User: The target is the arsenical resistance operon trans-acting repressor ArsD, from Trichococcus.

Target sequence: MDIEYYVFDKTNAQSEKVEVAIEIMRSLSMYKDLFKDSNNYFLYSLKHSQKEFKENKDVWNLIETHGMDILPVVCIDKKIYKTKDVLSVEEMGALTNSAISYQIDDTSS

Starting antibody Fv: VH: QVQLVQSGAEVKKPGASVKVSCKASGYTKKLFVDHWVRQAPGQGLEWMGYIFLTNGNTKYNEKFRGKATMTSDTSASTAYMELSSLRSDDTAVYYCARYSVIFKFREYWGQGTTVTVSS VL: DIVMTQSPSTLSASVGDRVTITCKASQDIDEYVAWYQQKPGKAPKLLISDGNRLTSGVPSRFSGSGSGTEFTLTISSLQPDDFATYFCQQYEEPPWTFGQGTKLEIK

In silico complex, binder last:
């Protein structure tokens, strides 16, 4: 399963929820060999990933028609899954195999 | 508050091996990646590799492949690093550092373990 | 491997000075740079992550900037406690690599 996040800025997030979600995606992308899951995780920012934004015509069309307030956009297996939102920790765990839901140590149980 | 406590200083002869431990106390969940970093006397920092405590999976810096072996005991929240076939240029301070896989740079460092290799 | 090159290697400055330490990456590493402070006999201490994110409890006189290949650590008004060695580190891709360090000496 391919999980793609299209965000405005990786380091100056629009909200705390988005910031947490970006950190999770970054960890999953950086440490995917450690989890041994079959999913692929991609994090794209408008600042550094303009090619990837423009190559996804569905995402790019949303930006052109609704403006940048449509971000963040989540795609699963190349299909738009969410706009103006990110996956919650619970959703991420359910989609990727519940192990993640036990890994939220620093935010409480 | 999480604290990382490393095993004590070691003095070894060339050809020996050493196993350094790094145990978390306090809040000790399985969600951490343990990194090993060395610092030779008067030198900078070198990343040696990491181990995921949940499943024991590792990634090594190629420079240390075959020299270092990282293992873990998840139930004890302890990571280990064994250095084999010690040489004098393995003399260094060895640090463990852990940070949360899920949340950002909540980074905890052990106090360091000095390994001295001399004949 | 991504090479991180720091400059200067040694910096002498007075209390109250503004100091800047530069780190150059051998390839684009986005914003994935950390800055560490290390005092003799102590473990490194994280100051800045993601190029410009100040770690909780670090004084606001510390700041980071840059993206891509060039990054800076700035201390806006040097204090006596800031005497230390400073390292940049990239974590865009393994092997994670550190700069060679900048020793900050207070005149």
């Amino acid at each position: 399963m391919d999980i793609e996040y299209y965000v405005f800025d990786k380091t100056n997030a629009q909200s705390e929820k988005v910031e947490v979600a970006i950190e999770i995606m970054r960890s999953l992308s950086m440490y995917k060999d450690l989890f041994k899951d079959s999913n692929n995780y991609f994090l794209y920012s408008l600042k550094h990933s303009q090619k990837e934004f423009k190559e996804n015509k569905d995402v790019w069309n949303l930006i052109e028609t609704h403006g940048m307030d449509i971000l963040p956009v989540v795609c699963i297996d190349k299909k738009i899954y969410k706009t103006k939102d990110v996956l919650s920790v619970e959703e991420m765990g359910a989609l990727t195999n519940s192990a993640i839901s036990y890994q939220i140590d620093d935010t409480s149980s | 508050q999480v604290q990382l406590v490393q095993s004590g200083a070691e003095v070894k002869k060339p050809g020996a091996s050493v196993k350094v431990s790094c145990k978390a106390s306090g809040y000790t969940k399985k969600l951490f990646v343990d990194h090993w970093v060395r610092q030779a006397p008067g030198q900078g920092l070198e990343w040696m590799g990491y181990i995921f405590l949940t499943n024991g999976n590792t990634k090594y810096n190629e420079k240390f492949r075959g020299k270092a072996t990282m293992t873990s005991d998840t139930s004890a929240s302890t990571a280990y690093m064994e250095l084999s076939s010690l040489r004098s240029d393995d003399t260094a301070v060895y640090y463990c550092a852990r940070y949360s896989v899920i949340f950002k740079f909540r980074e905890y460092w052990g106090q360091g373990t000095t390994v001295t290799v001399s004949s | 491997d991504i090479v991180m090159t720091q400059s200067p290697s040694t910096l002498s400055a007075s209390v109250g000075d503004r100091v800047t330490i530069t780190c150059k990456a051998s390839q684009d590493i986005d914003e994935y740079v950390a800055w560490y402070q290390q005092k003799p006999g102590k473990a490194p201490k994280l100051l800045i992550s993601d190029g410009n994110r100040l770690t909780s409890g670090v004084p606001s006189r510390f700041s980071g900037s840059g993206s891509g290949t060039e990054f800076t650590l700035t201390i806006s008004s040097l204090q006596p406690d800031d005497f230390a060695t400073y390292f940049c580190q990239q974590y865009e891709e393994p092997p994670w690599t550190f700069g060679q360090g900048t020793k900050l000496e207070i005149k």

All structures and binding outcomes here are predictions, with no measurements behind them.

Evaluate V to L at position H:101, numbering each chain sequentially, with H: for heavy, L: for light and no prefix for the target.

Expert: It probably matches the starting design, which remains the incumbent. In this CDR-H3 position, either residue touches F35 and hydrogen-bonds to S27 through its own backbone. The longer leucine also rests against S27 and Y31, but H:F103 loses T107, perhaps offsetting that gain.

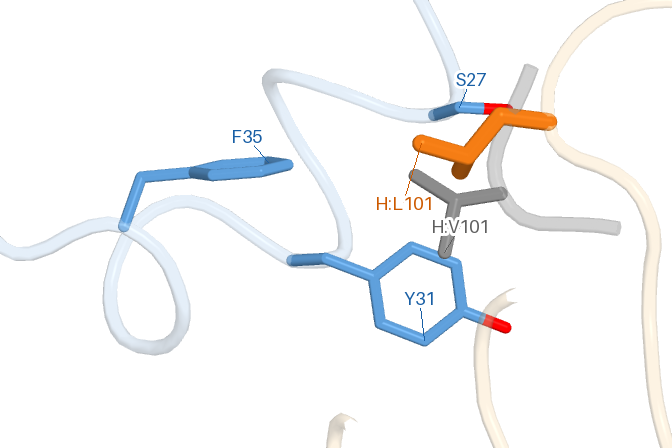
V to L at H:101, with the old side chain gray, the new one orange, and target residues S27, Y31 and F35 blue. Here and below, any dashes link polar atoms that lie close in one sampled model; a bond that most other predictions lack is treated as absent in the text.

User: Can you tell me whether binding gets worse or better with N to S at H:55, N to W at H:57, D to Y at L:30 and R to K at L:53?

Expert: Far worse, most likely. In the incumbent, both CDR-H2 asparagines hydrogen-bond to the L34 backbone, L:D30 pairs with K10, and L:R53 pairs with E19 and E23. Disturbing these polar contacts may be costly, but the variant cannot be placed reliably, so its contacts are unknown.

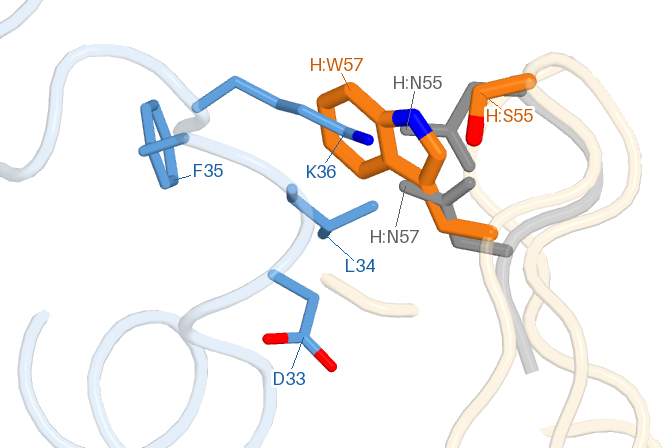
N to W at H:57 and N to S at H:55, with D33, L34, F35 and K36.

User: Do N to S at H:57 and R to S at H:106 render the binder less effective?

Expert: Yes, it is predicted to be less effective. H:N57 bonds to the L34 backbone and lies against K36, while H:R106 in CDR-H3 has no stable partner. Serine may be too short to replace the asparagine, though there is no dependable model of this complex to confirm that.

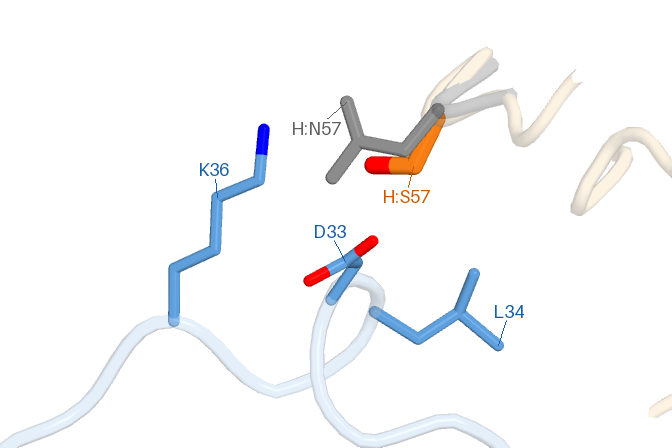
N to S at H:57, with D33, L34 and K36.

User: If V to W at H:33, N to F at H:57 and I to K at H:102 were made, would binding suffer?

Expert: Yes, predicted binding would suffer badly. H:V33 in CDR-H1 sits against Y31 and L34, and H:I102 against I24 and Q103. The variant's placement is uncertain, but tryptophan could crowd its site, lysine brings charge to a greasy contact, and phenylalanine lacks asparagine's hydrogen-bonding amide.

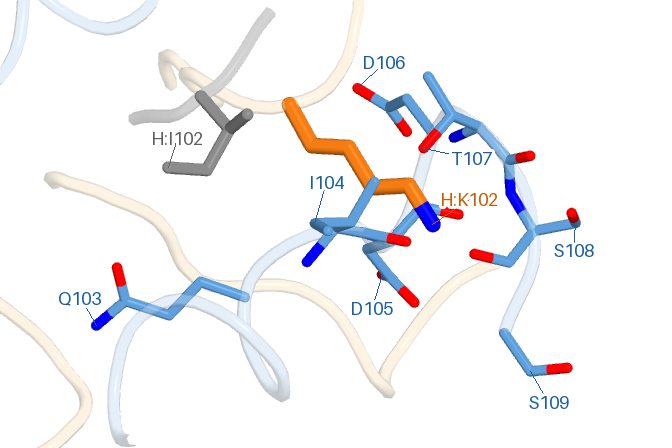
I to K at H:102, overlaid on the incumbent's pose, with target residues Q103 through S109.

User: Is binding worse or better with I to L at H:102, D to E at L:30 and R to K at L:53?

Expert: Better, by prediction, making this the incumbent. H:L102 keeps I24 and trades Q103 for I104. In CDR-L1, L:E30 retains the K10 salt bridge and touches H48 without the former hydrogen bond, while neighboring L:E31 gains a K47 salt bridge and contact with H48. In CDR-L2, L:K53 leaves E19 and E23 for T11. This variant cannot separate the substitutions' contributions.

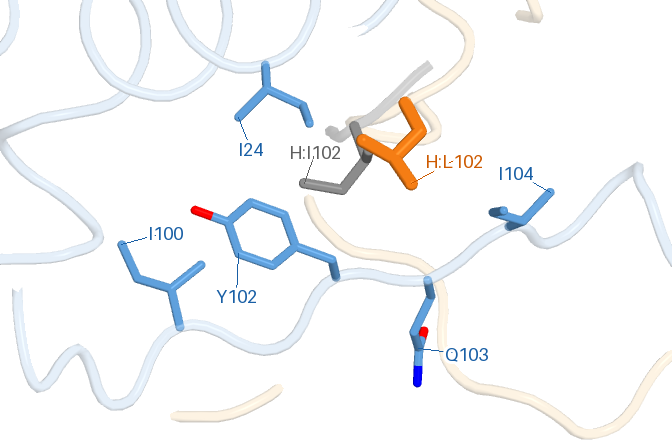
I to L at H:102, with I24, I100, Y102, Q103 and I104.

User: Verdict on K to H at H:29, L to Y at H:102, Y to E at L:32 and W to V at L:96?

Expert: Neutral in the predictions, so the incumbent stays. H:Y102 adds contacts with I100 and Y102, and L:E32 forms salt bridges with K10 and R26. However, L:V96 only grazes M30 where tryptophan covers M30 and Y31, and L:D50 approaches the similarly charged E23. H:29 remains peripheral. Gains and losses may cancel.

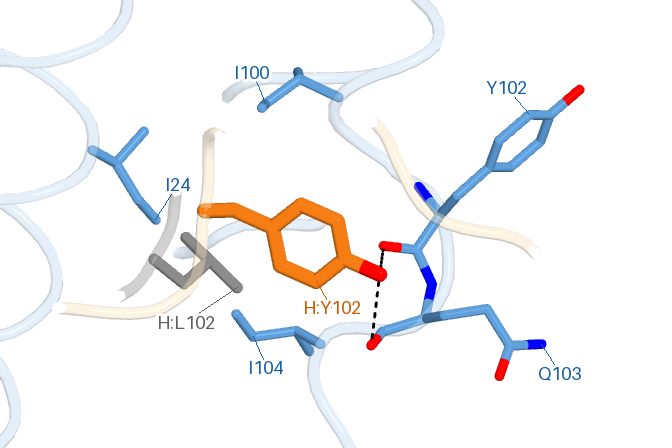
L to Y at H:102, with target residues I24, I100, Y102 and I104.

User: Evaluate Y to W at H:27, Y to K at H:108 and E to L at L:30 against the incumbent.

Expert: It probably underperforms. Neither heavy-chain position engages the target much, before or after. L:L30 still touches H48 but has no charge to pair with K10, a plausible source of the decline.

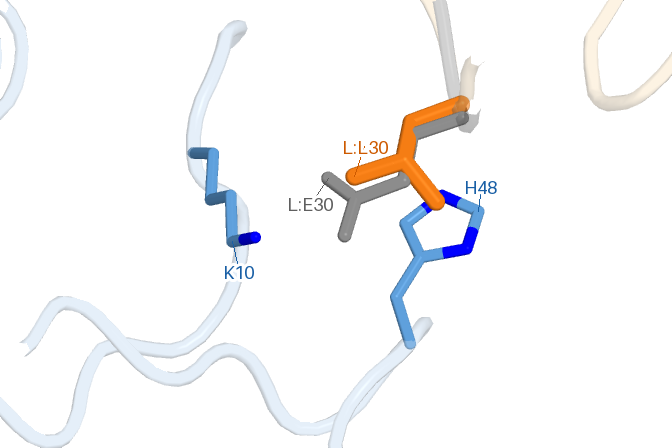
E to L at L:30, with K10 and H48.

User: Can you tell me how binding changes with E to D at L:30, Y to H at L:91 and W to F at L:96?

Expert: It most likely gets worse. L:D30 keeps the K10 salt bridge and hydrogen-bonds to H48, while L:H91 in CDR-L3 gains a backbone hydrogen bond to R26. Yet the smaller L:F96 loses Y31 and the antibody shifts on the target, which may outweigh the added bonds.

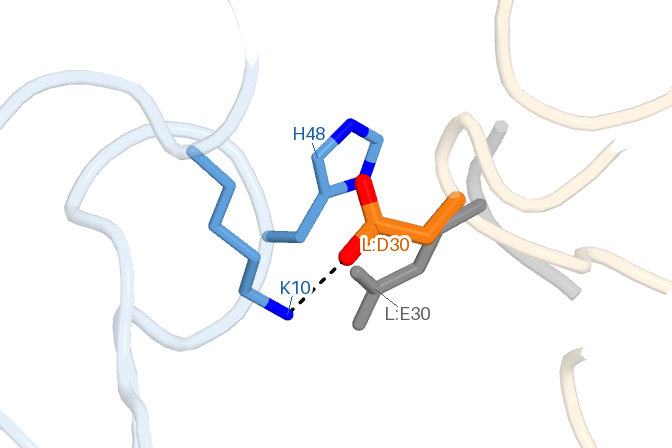
E to D at L:30, with K10 and H48.

User: Does P to F at L:94 render the binder less effective?

Expert: No, it is predicted to be more effective, and becomes the incumbent. This CDR-L3 proline makes no lasting contact, whereas phenylalanine lies against M30 and Y31. Covering that hydrophobic patch probably explains the gain, even though H:V33, H:Y50 and H:N57 lose their packing against L34.

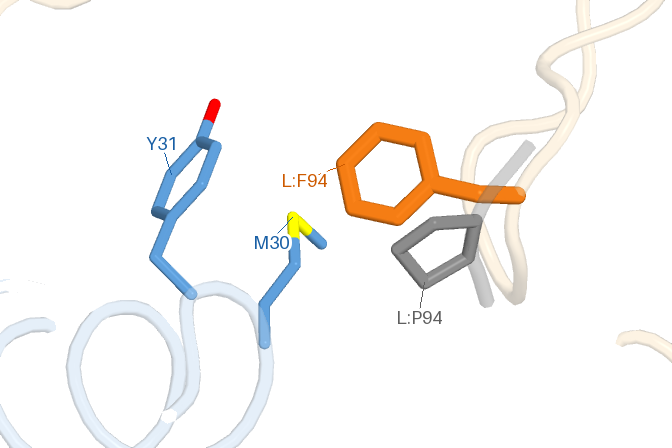
P to F at L:94, with M30 and Y31.

User: If K to G at H:29 and F to R at H:103 were made, would binding suffer?

Expert: No, modelled binding would actually improve, and both substitutions carry forward. Glycine in CDR-H1 gives up the salt bridge that H:K29 makes with D106 in the incumbent and merely brushes Q103. H:R103 loses phenylalanine's T107 contact without finding a stable partner. These contacts do not explain the improvement.

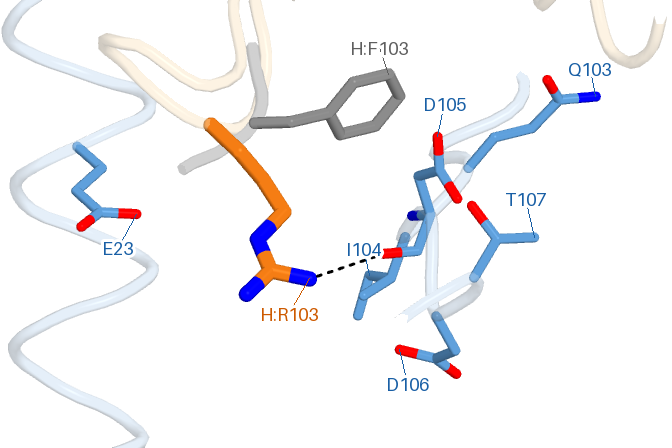
F to R at H:103, with E23 and target residues Q103 through T107.

User: Is binding worse or better with V to L at H:101, R to M at H:106, E to D at L:92 and W to L at L:96?

Expert: Worse, as computed. H:L101 trades L34 for packing against S27, Y31 and F35, and H:M106 loses only a glancing contact with T107. In CDR-L3, L:D92 loses the backbone hydrogen bond to R26 and L:L96 hardly reaches M30. That loop's looser fit may be responsible.

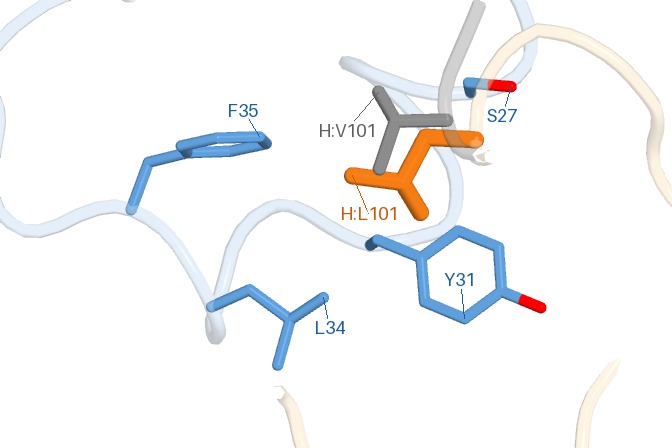
V to L at H:101, with S27, Y31, L34 and F35.

User: Verdict on F to Y at H:52, R to M at H:106, and E to D at both L:30 and L:92?

Expert: Predicted to be strongly detrimental. H:Y52 keeps L34 and F35, and H:M106 has little contact to lose. L:D30 still pairs with K10 and adds a hydrogen bond to H48, but L:D92 loses its bond to R26. The antibody shifts, with L:E31 leaving H48 and nearing the like charge of D9. Shortening both acids may spoil the light chain's fit.

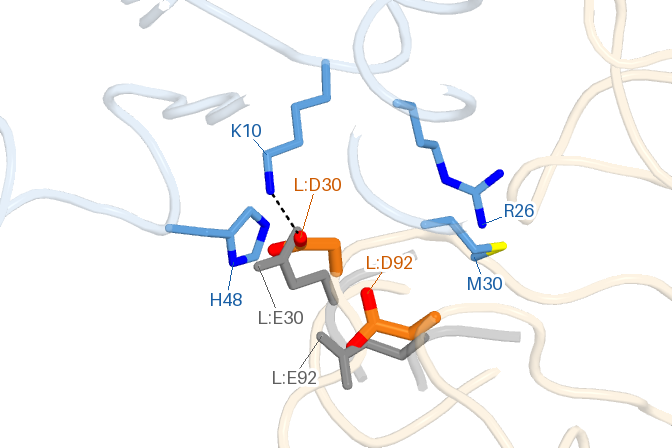
E to D at L:30 and L:92, with K10, R26, M30 and H48.

User: Evaluate F to Y at H:52, Y to Q at H:99, V to L at H:101 and Y to R at L:91.

Expert: It probably outperforms the incumbent, and replaces it. H:L101 adds packing against S27 and Y31. The other sites keep their contacts: H:Y52 with L34 and F35, H:Q99 faintly with Y31, and the L:R91 backbone with R26. Meanwhile H:R103 gains an E19 salt bridge and lies along V20 and E23, although H:L102 loses packing against Q103 and H:K104 against E23. A resettled CDR-H3 may explain the gain, but no single substitution can be credited.

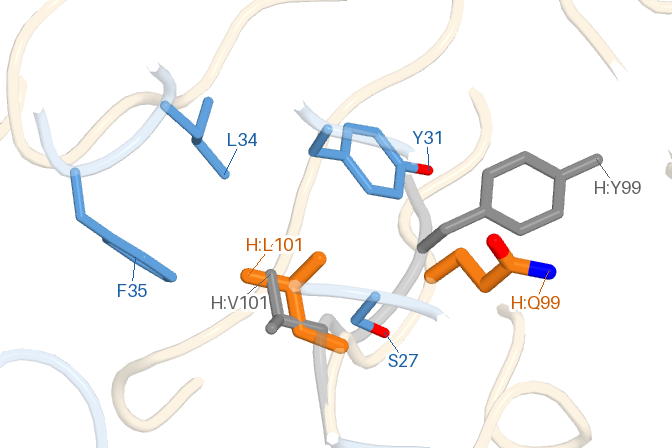
V to L at H:101 and Y to Q at H:99, with S27, Y31, L34 and F35.

User: Can you tell me whether binding gets worse or better with Y to N at H:50, F to L at H:105, E to A at L:31 and Y to N at L:32?

Expert: Much worse, most likely. The smaller side chains give up aromatic packing at H:50 against Y31, at H:105 against S109, and at L:32 against K10 and R26. Alanine also removes the K47 salt bridge and H48 hydrogen bond. The antibody moves and H:L101 loses its S27 bond. New contacts, including a hydrogen bond from H:Q99 to Y31, apparently cannot compensate.

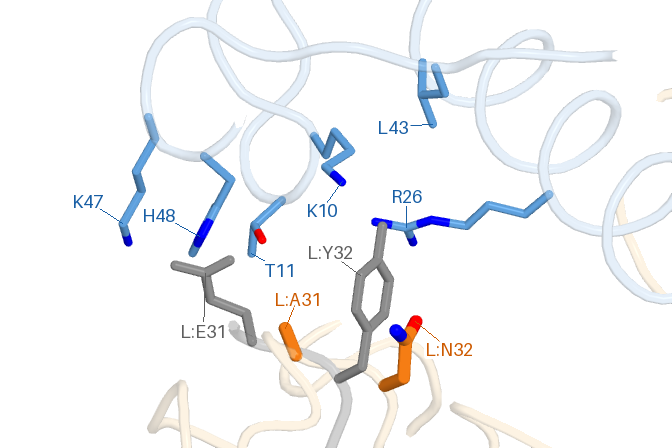
E to A at L:31 and Y to N at L:32, with K10, T11, R26, K47 and H48.

User: Does E to D at L:30 alone render the binder less effective?

Expert: Yes, far less effective in the predictions. Aspartate preserves the K10 salt bridge and H48 contact, and L:K53 gains packing against E19. Across the interface, however, H:L31 and H:Y52 lose F35, and H:N57 loses its bond to the D33 backbone. Reaching K10 with a shorter side chain may compromise the heavy chain's fit.

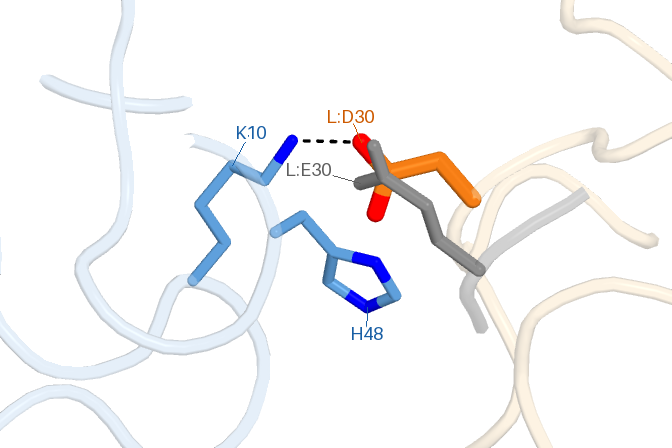
E to D at L:30, with K10 and H48.

User: Which design is best overall?

Expert: The variant that introduces H:Y52, H:Q99, H:L101 and L:R91, while inheriting H:G29, H:L102, H:R103, L:E30, L:K53 and L:F94. It is predicted to bind far better than the start, with a confidently modelled interface.

Its sequence: VH: QVQLVQSGAEVKKPGASVKVSCKASGYTGKLFVDHWVRQAPGQGLEWMGYIYLTNGNTKYNEKFRGKATMTSDTSASTAYMELSSLRSDDTAVYYCARQSLLRKFREYWGQGTTVTVSS VL: DIVMTQSPSTLSASVGDRVTITCKASQDIEEYVAWYQQKPGKAPKLLISDGNKLTSGVPSRFSGSGSGTEFTLTISSLQPDDFATYFCQQREEFPWTFGQGTKLEIK

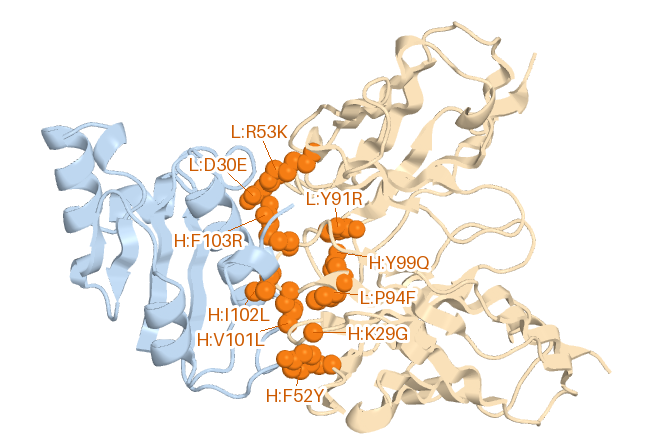
The whole final complex, with the target pale blue, the binder pale orange and side chains that differ from the start as orange spheres.

User: What does this target want from a binder?

Expert: The predictions favor hydrophobic cover over M30, Y31, L34 and F35: aromatics at L:94, L:96, H:50 and H:52, and aliphatic residues at H:31, H:33 and H:101. Phenylalanine at L:94 is the one gain shown in isolation. Leucine at H:102 suits I24, and asparagines at H:55 and H:57 suit the backbone around L34.

They also favor complementary charges: glutamates at L:30, L:31 and L:92 facing K10, K47 and R26, respectively, and arginine at H:103 facing E19 and E23.

Length appears to matter alongside charge, and the clearest substitution to avoid is E to D at L:30. Replacing H:N57, putting lysine at H:102, or shrinking the interface aromatics generally accompanies weaker predicted binding, though that evidence comes only from combined substitutions.